# Designing an antibody against a ketosteroid isomerase-like protein

The target is a ketosteroid isomerase-like protein from Phyllobacterium.

Target sequence: MTTASDTIDVAAIEQCEERLRLAMLAGDVEALKKLLAEDLTFIDHQGRRVDKAADLEIYRNGVLEFMNIEVLDRVIKPLDNVALVSLRARVTGTYYGEKFSEKLAYTRVWSRKSNAWTVISVHCSRITM

The binder is an antibody Fv, starting from: VH: QVQLQESGPGLVKPSETLSLTCTVSGFSVKYYYWHWVRQAPGKGLEWLGVIIRNGITKYNTPFTSRLTISVDTSKNQFSLKLSSVTAADTAVYYCARSGYNSAFHWGQGTLVTVSS VL: EIVLTQSPDFQSVTPKEKVTITCRASQSVETSLHWYQQKPDQSPKLLIKHASILMSGIPSRFSGSGSGTDFTLTINSLEAEDAATYYCQQSDSSHYTFGQGTKLEIK

A model of the two together, with the target as the first chain:
């Protein structure tokens, strides 16, 4: 059941998700620093545990450069000061300069602290089909 | 902070070989695409060639007989040699990094003058 | 060889005006078209990659659009610091080419 409060939180999270997408596309490390929590936990599509510093470094070093991030679908479940985002995306870009094209599933957890939303947890898996 | 820096002689005599090195920081030269581009005074940008991580090179057609691009992984550098130079080869020379089908990230540029 | 033709070659512009620079490719490059700004005695600076992706630190008055053969760089409200030469560049892995450049000057 959606309430007026849930509707407002969904719109806010949609804006945060779009800011995150654009920051990833531009390789905007300063924007990513603001969107990611200091205690971020991230399990990547290979099952490796990645912290905030490691995640930022692959953008800073140009190891990962996105060409496109296309959101295929997205479900947002606001839970007061937390929001769960489940999405699938088609991503293309370069990794160490080599082209990749993948479909990925994400669960992202946003947390609101002092009226600012940051990502505290990410789990990513590869969609092979 | 400087990630790509060109170095080499600023003056080269006609008929000799122009030799430049690009020192790479923060990236491994074993990966990515490594380019040379030049710009004659008051003119536009001219792509010279590229070397990729497995040593394969592609050269712009006018330069195929004179140009050699190489990589030294132990020094994290890549290099340009342009033989039989003339005054027409006077230009600012840039090194650059890219990936597959991607934009260039440019070095600082170095002026090379071909004059007796 | 893919030839990139920019228009105009030169434009003298008044601050706060909208400026449009076009780049036409002799054959499709899909979205592998990039825009650079170059000021005198400086390296080219990447403004926009893959036709429309604005790079970090570039003012939002810059935008890019297009795909295939026809591409546009737009400066919505020109500032004095935007006086420079602008180049389009295609990144087909078989051959790389630049447009001839567009020089913008302040009136």
């Amino acid at each position: 059941m959606t309430t007026a409060s849930d509707t407002i939180d969904v719109a806010a999270i949609e804006q945060c998700e779009e800011r995150l997408r654009l920051a990833m596309l531009a390789g905007d490390v300063e924007a990513l620093k603001k969107l990611l929590a200091e205690d971020l936990t991230f399990i990547d599509h290979q099952g490796r545990r990645v912290d905030k510093a490691a995640d930022l470094e692959i953008y800073r070093n140009g190891v990962l450069e996105f060409m496109n991030i296309e959101v295929l679908d997205r479900v947002i479940k606001p839970l007061d000061n937390v929001a769960l985002v489940s999405l699938r995306a088609r991503v293309t870009g370069t990794y160490y300069g080599e082209k990749f094209s993948e479909k990925l599933a994400y669960t992202r957890v946003w947390s609101r602290k002092s009226n600012a939303w940051t990502v505290i947890s990410v789990h990513c898996s590869r969609i092979t089909m | 902070q400087v990630q790509l820096q060109e170095s080499g002689p600023g003056l080269v005599k006609p008929s000799e070989t122009l030799s430049l090195t690009c020192t790479v920081s923060g990236f491994s030269v074993k990966y990515y695409y490594w380019h040379w581009v030049r710009q004659a005074p008051g003119k536009g940008l001219e792509w010279l060639g590229v070397i990729i991580r497995n040593g394969i090179t592609k050269y712009n057609t006018p330069f195929t007989s004179r140009l050699t691009i190489s990589v030294d992984t132990s020094k994290n550098q890549f290099s340009l040699k342009l033989s039989s130079v003339t005054a027409a080869d006077t230009a600012v020379y840039y090194c650059a990094r890219s990936g597959y089908n991607s934009a260039f990230h440019w070095g600082q540029g170095t002026l090379v003058t071909v004059s007796s | 060889e893919i030839v990139l033709t920019q228009s105009p070659d030169f434009q003298s512009v008044t601050p706060k005006e909208k400026v449009t620079i076009t780049c036409r490719a002799s054959q499709s490059v899909e979205t592998s078209l990039h825009w650079y700004q170059q000021k005198p005695d400086q390296s080219p600076k990447l403004l926009i990659k893959h036709a429309s992706i604005l790079m970090s630190g570039i003012p939002s008055r810059f935008s890019g659009s297009g795909s295939g053969t026809d591409f546009t760089l737009t400066i919505n409200s020109l500032e004095a610091e935007d006086a420079a030469t602008y180049y389009c560049q295609q990144s087909d892995s078989s051959h790389y080419t630049f447009g001839q450049g567009t020089k913008l000057e302040i009136k």

Numbering runs sequentially along each chain, not by an antibody scheme. The target site spans helix residues L25, A26, R60 and N61, strand residues E65, F66, M67, T94, E98 and K99, and loop residues D28, G62, V63, Y96 and G97.

All structures and outcomes here are computed, and none has been tested experimentally. Each variant is made from, and compared with, the best design so far, called the working design.

1. What does heavy-chain S102K do? Prediction: binding is much weaker. The serine, in CDR-H3, has no steady target contact, yet with lysine the antibody cannot be placed reliably. A long, charged side chain may not fit here.

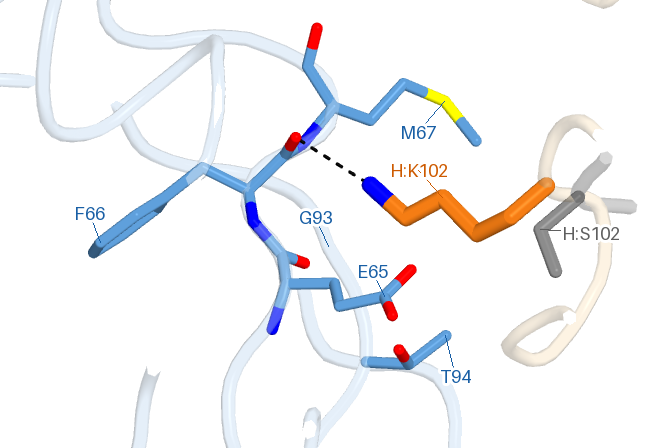
Heavy-chain S102K near target E65, M67 and T94, with the old side chain gray, the new one orange and target residues blue. Dashes in these pictures mark polar contacts in a single prediction; the text counts only contacts that most of the models share.

2. What follows from light-chain K49L? Prediction: affinity falls sharply. This framework lysine hydrogen-bonds to the backbone of target L25 and F66. Leucine's side chain cannot donate such bonds, which probably explains why the modelled complex becomes uncertain.

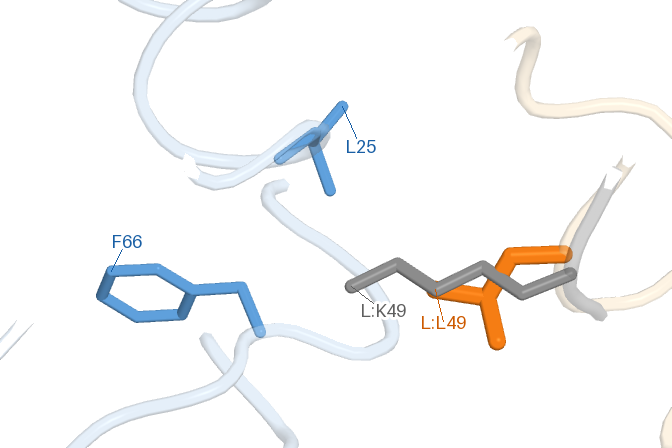
Light-chain K49L, overlaid on the earlier pose, with target L25 and F66.

3. How does heavy-chain Y32L fare? Prediction: affinity is lower. The CDR-H1 tyrosine rests against target Y96 and G97 and shares a backbone hydrogen bond with Y96. Leucine yields no dependable arrangement, suggesting that this target loop prefers a flat ring.

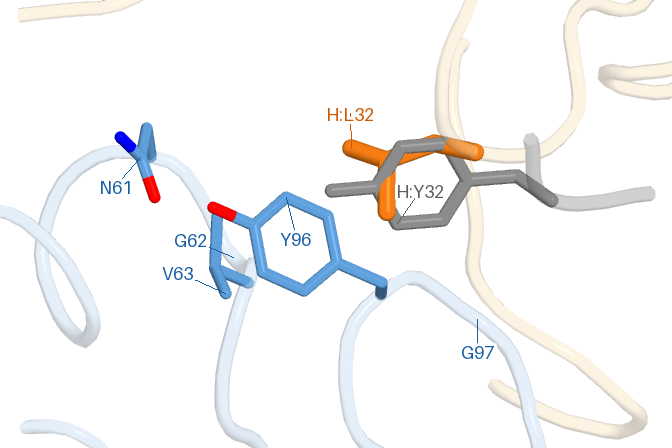
Heavy-chain Y32L beside target G62, Y96 and G97.

4. What about light-chain I53Y? Prediction: binding is far weaker. The CDR-L2 isoleucine makes a hydrophobic contact with target L25. Tyrosine leaves the binding mode unresolved, perhaps because its ring is too bulky beside the helix.

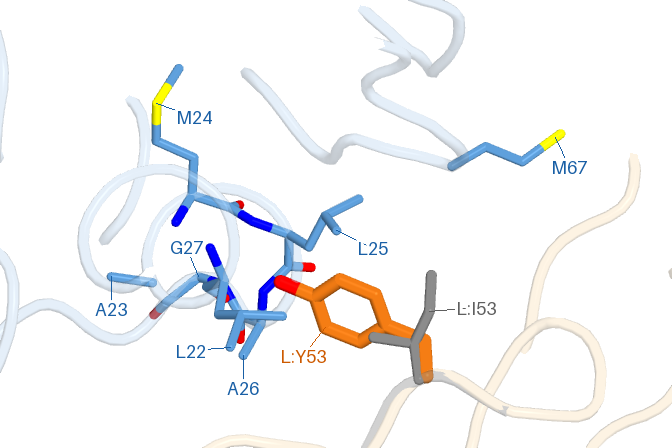
Light-chain I53Y, overlaid on the earlier pose, near target L25, A26 and M67.

5. What happens with heavy-chain R97A? Prediction: affinity falls steeply. The CDR-H3 arginine forms a salt bridge with target E65. Alanine has neither the charge nor the reach for that, and no reliable complex emerges.

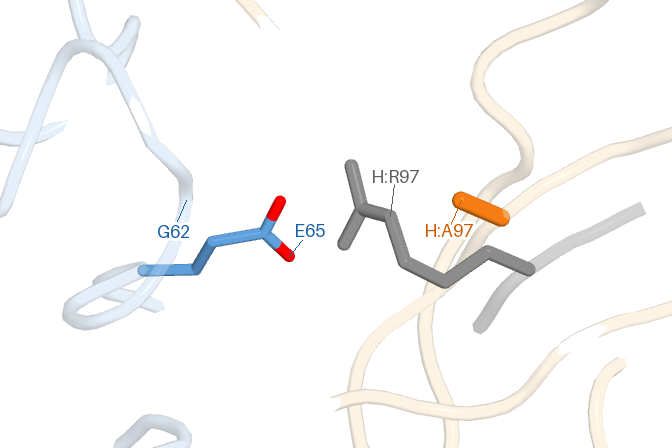
Heavy-chain R97A with target G62 and E65.

6. And heavy-chain R97H? Prediction: affinity is again much lower. The salt bridge to target E65 gives way to an uncertain interface. Histidine is polar, but probably too short and too seldom charged to replace arginine.

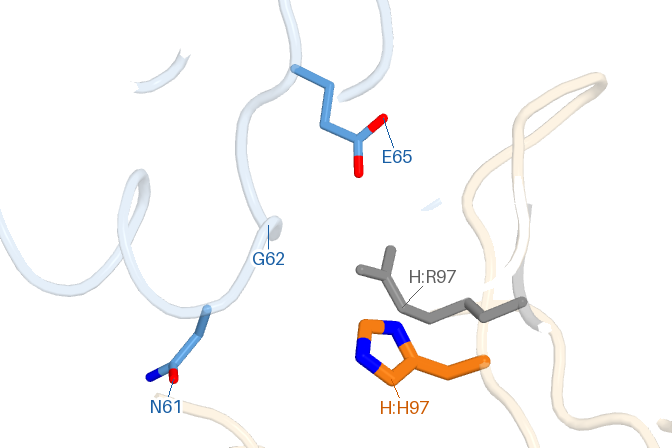
Heavy-chain R97H with target N61, G62 and E65.

7. What is the effect of heavy-chain N101G? Prediction: affinity is about the same. Asparagine and glycine both only graze target M67, so this CDR-H3 side chain seems to contribute little at this stage. The working design keeps asparagine.

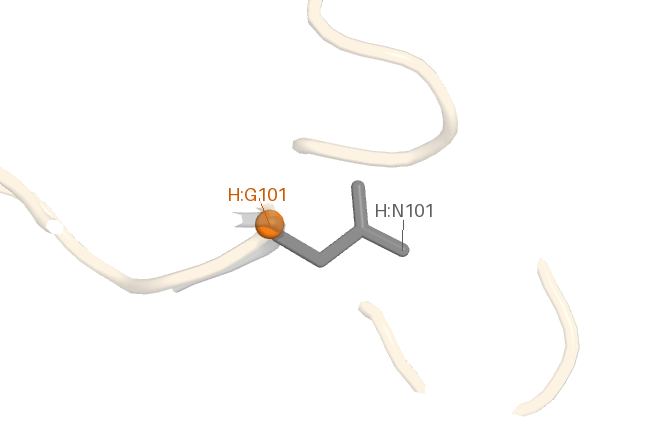
Heavy-chain N101G, with no target residue close enough to draw.

8. How does heavy-chain Y31W compare? Prediction: binding is weaker. The CDR-H1 tyrosine lies against target Y96, whereas the tryptophan variant has no clear placement. Both are aromatic, so ring size or the hydroxyl may matter.

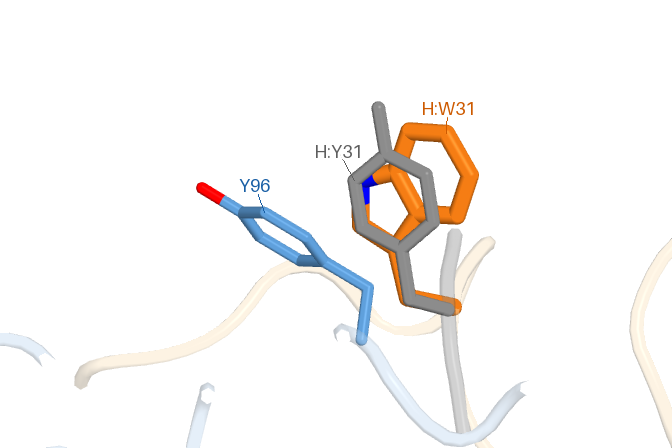
Heavy-chain Y31W beside target Y96.

9. What do heavy-chain R53Y and R97Q do together with light-chain S56W? Prediction: affinity is far lower. The arginines form salt bridges with target E98 and E65, respectively, and the serine hydrogen-bonds to target D28. Replacing these partners of acidic residues plausibly unsettles the complex, though no single mutation can be blamed.

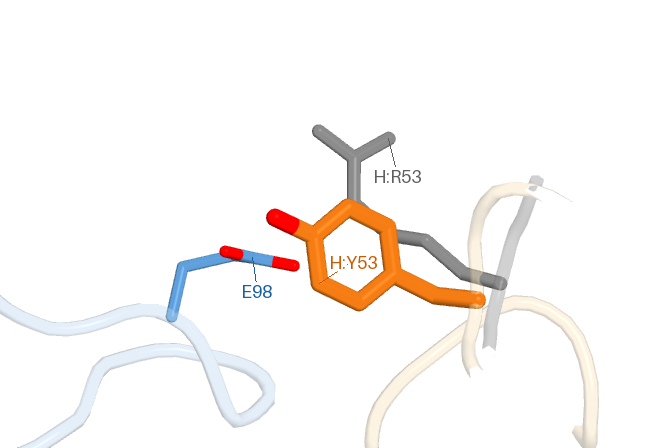
Heavy-chain R53Y, overlaid on the earlier pose, with target E98.

10. What comes of heavy-chain F27E? Prediction: affinity falls. The CDR-H1 phenylalanine sits against target N61 and G62, and with glutamate the docking is uncertain. Losing the ring may hurt, as may adding negative charge near an acidic site.

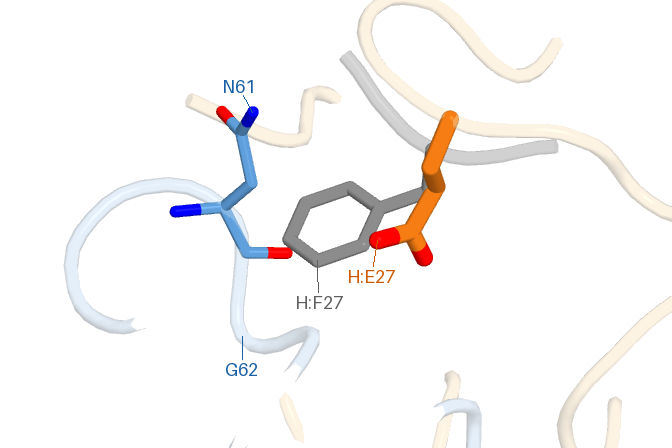
Heavy-chain F27E, overlaid on the earlier pose, with target N61 and G62.

11. What does heavy-chain Y100Q do? Prediction: binding is much stronger. Glutamine keeps tyrosine's backbone hydrogen bond with target G97 and its packing against K99, and adds a hydrogen bond to the K99 backbone. A flexible amide seems well suited to this strand. Elsewhere, heavy-chain N101 gains a hydrogen bond to target K99 and light-chain I53 reaches target M67, while heavy-chain Y32 loses its backbone bond with target Y96. This variant becomes the working design.

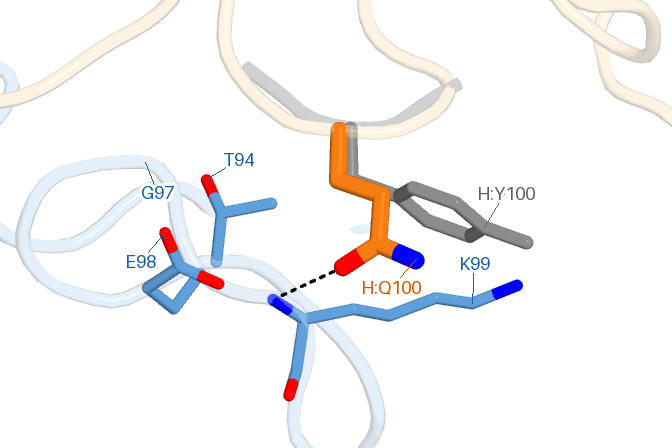
Heavy-chain Y100Q with target T94, G97, E98 and K99.

12. How does heavy-chain R97N fare on this background? Prediction: affinity falls a long way. Arginine still pairs with target E65 in the working design, and asparagine gives no trustworthy structure. As with alanine and histidine, the likely deficit is length, positive charge or both.

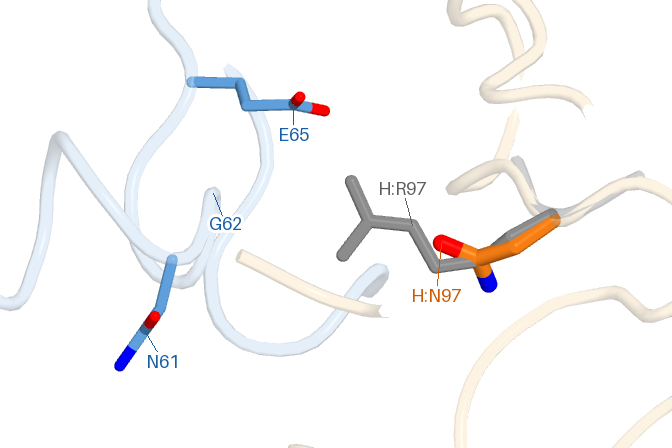
Heavy-chain R97N, overlaid on the earlier pose, near target N61, G62 and E65.

13. What about heavy-chain R53K and S102T with light-chain L54K? Prediction: affinity rises. Heavy-chain K53 keeps the salt bridge to target E98, without arginine's packing. Heavy-chain T102 settles against target T94, which serine only brushes, and light-chain position 54 still just skims target A26. Threonine's extra methyl group may fill a small gap, but no variant isolates its effect. All three mutations are carried forward.

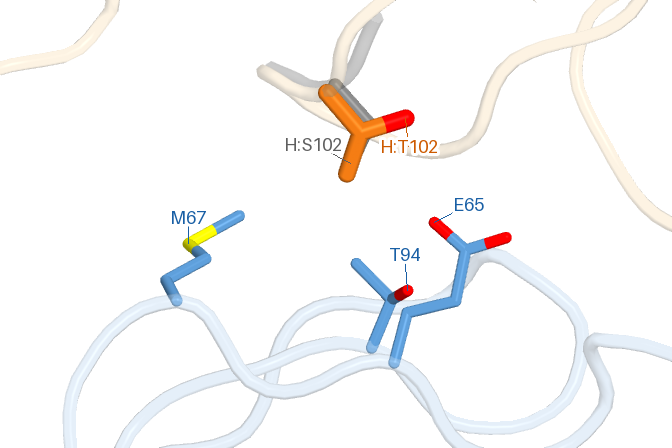
Heavy-chain S102T with target E65, M67 and T94.

14. What happens with heavy-chain Q100S? Prediction: binding is weaker. Serine retains the backbone bond with target G97 but loses both the hydrogen bond and the packing at target K99. It appears too short to reach, and glutamine stays.

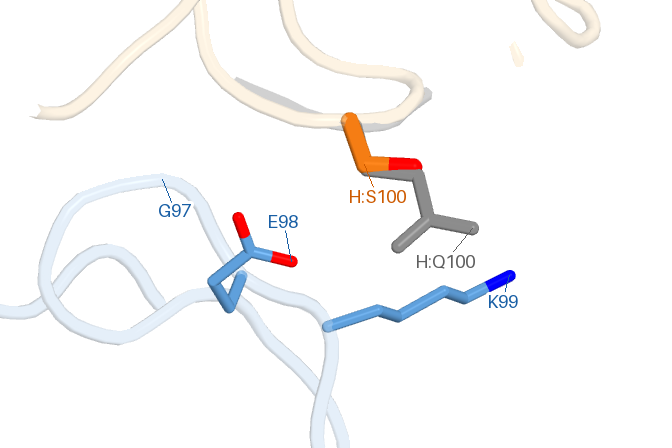
Heavy-chain Q100S with target G97, E98 and K99.

15. What follows from heavy-chain Y32I and G99L with light-chain S56G? Prediction: affinity is much lower. The variant removes the ring lying on target Y96 and G97 and the hydroxyl facing target D28, and adds bulk where glycine lightly meets G97. Its binding mode is unclear, and any of these changes could be responsible.

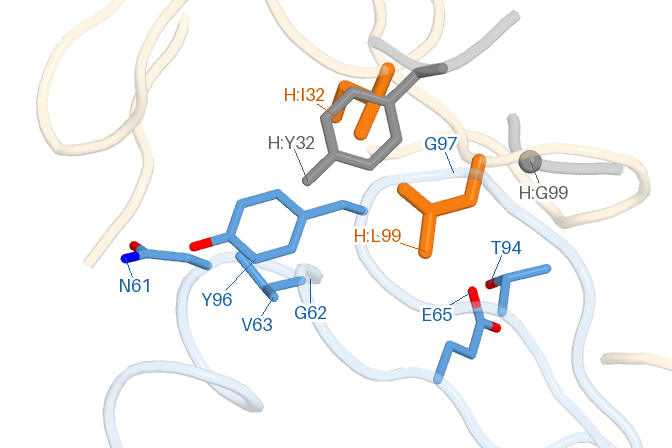
Heavy-chain Y32I and G99L near target G62, E65, T94, Y96 and G97.

16. How do heavy-chain G99S and N101I fare with light-chain I53F? Prediction: binding is far weaker. Beforehand, heavy-chain G99 grazes target G97, heavy-chain N101 hydrogen-bonds to target K99, and light-chain I53 nestles against target L25 and M67. Afterwards the complex is poorly defined. Crowding or the lost amide could explain this, but their effects cannot be separated.

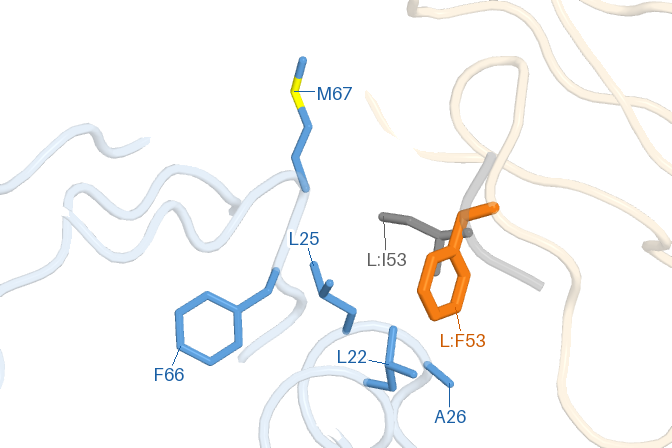
Light-chain I53F near target L25, A26, F66 and M67.

17. What is the effect of heavy-chain Y32F? Prediction: affinity is higher. Phenylalanine preserves the packing against target Y96 and G97 and also meets G62. Taken with the leucine result, this suggests that the ring is the useful part and sits better without its hydroxyl. The mutation is kept.

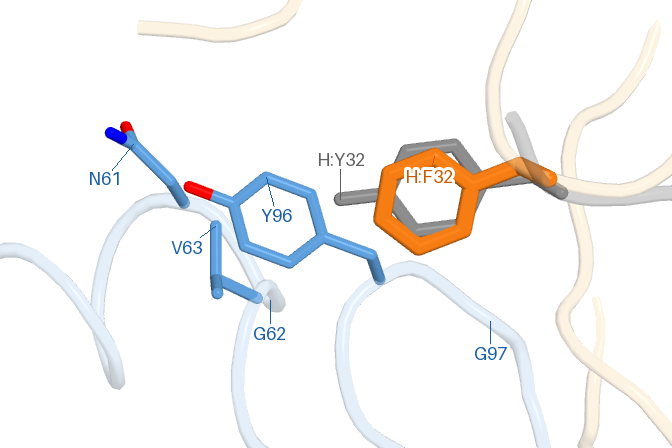
Heavy-chain Y32F with target G62, V63, Y96 and G97.

The best design overall carries heavy-chain Y32F, R53K, Y100Q and S102T plus light-chain L54K. Its interface is confidently modelled, and its predicted binding is much stronger than that of the starting design.

Final sequence: VH: QVQLQESGPGLVKPSETLSLTCTVSGFSVKYFYWHWVRQAPGKGLEWLGVIIKNGITKYNTPFTSRLTISVDTSKNQFSLKLSSVTAADTAVYYCARSGQNTAFHWGQGTLVTVSS VL: EIVLTQSPDFQSVTPKEKVTITCRASQSVETSLHWYQQKPDQSPKLLIKHASIKMSGIPSRFSGSGSGTDFTLTINSLEAEDAATYYCQQSDSSHYTFGQGTKLEIK

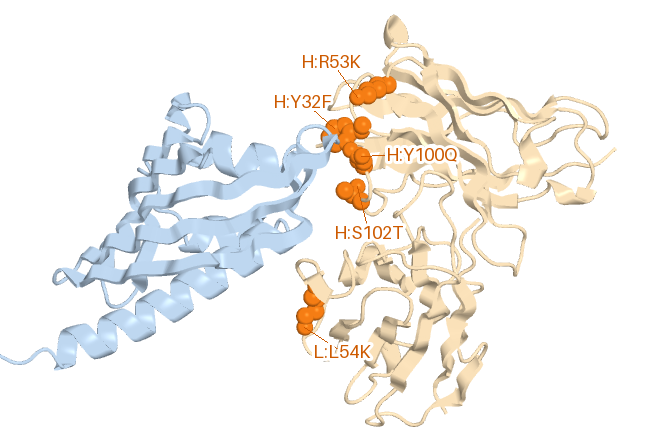
The final complex, with the target pale blue, the binder pale orange and side chains that differ from the start as orange spheres.

Against this target, the predictions favor aromatic rings at heavy-chain positions 27, 31 and 32, which together cover target G62, V63, Y96 and G97. They favor amides at heavy-chain 100 and 101 for hydrogen bonds to target K99, with Q100 giving the clearest gain. Compact heavy-chain T102 against target T94 and positive heavy-chain K53 opposite target E98 also fit, though they are tested only as part of a group. Heavy-chain 97 is best left as arginine. In the final model it bonds to the backbone of target N61 rather than pairing with E65, so the salt bridge may not be its whole role.

On the light chain, the predictions favor K49 for bonding to the target backbone at L25 and F66, H50 and I53 for covering the hydrophobic patch at target M67 and L25, and a small hydroxyl at S56 facing target D28. They disfavor removing these polar partners, shortening heavy-chain Q100, replacing the CDR-H1 rings with aliphatic or acidic side chains, and putting bulky residues at heavy-chain 102, light-chain 53 or, beyond tyrosine's size, heavy-chain 31.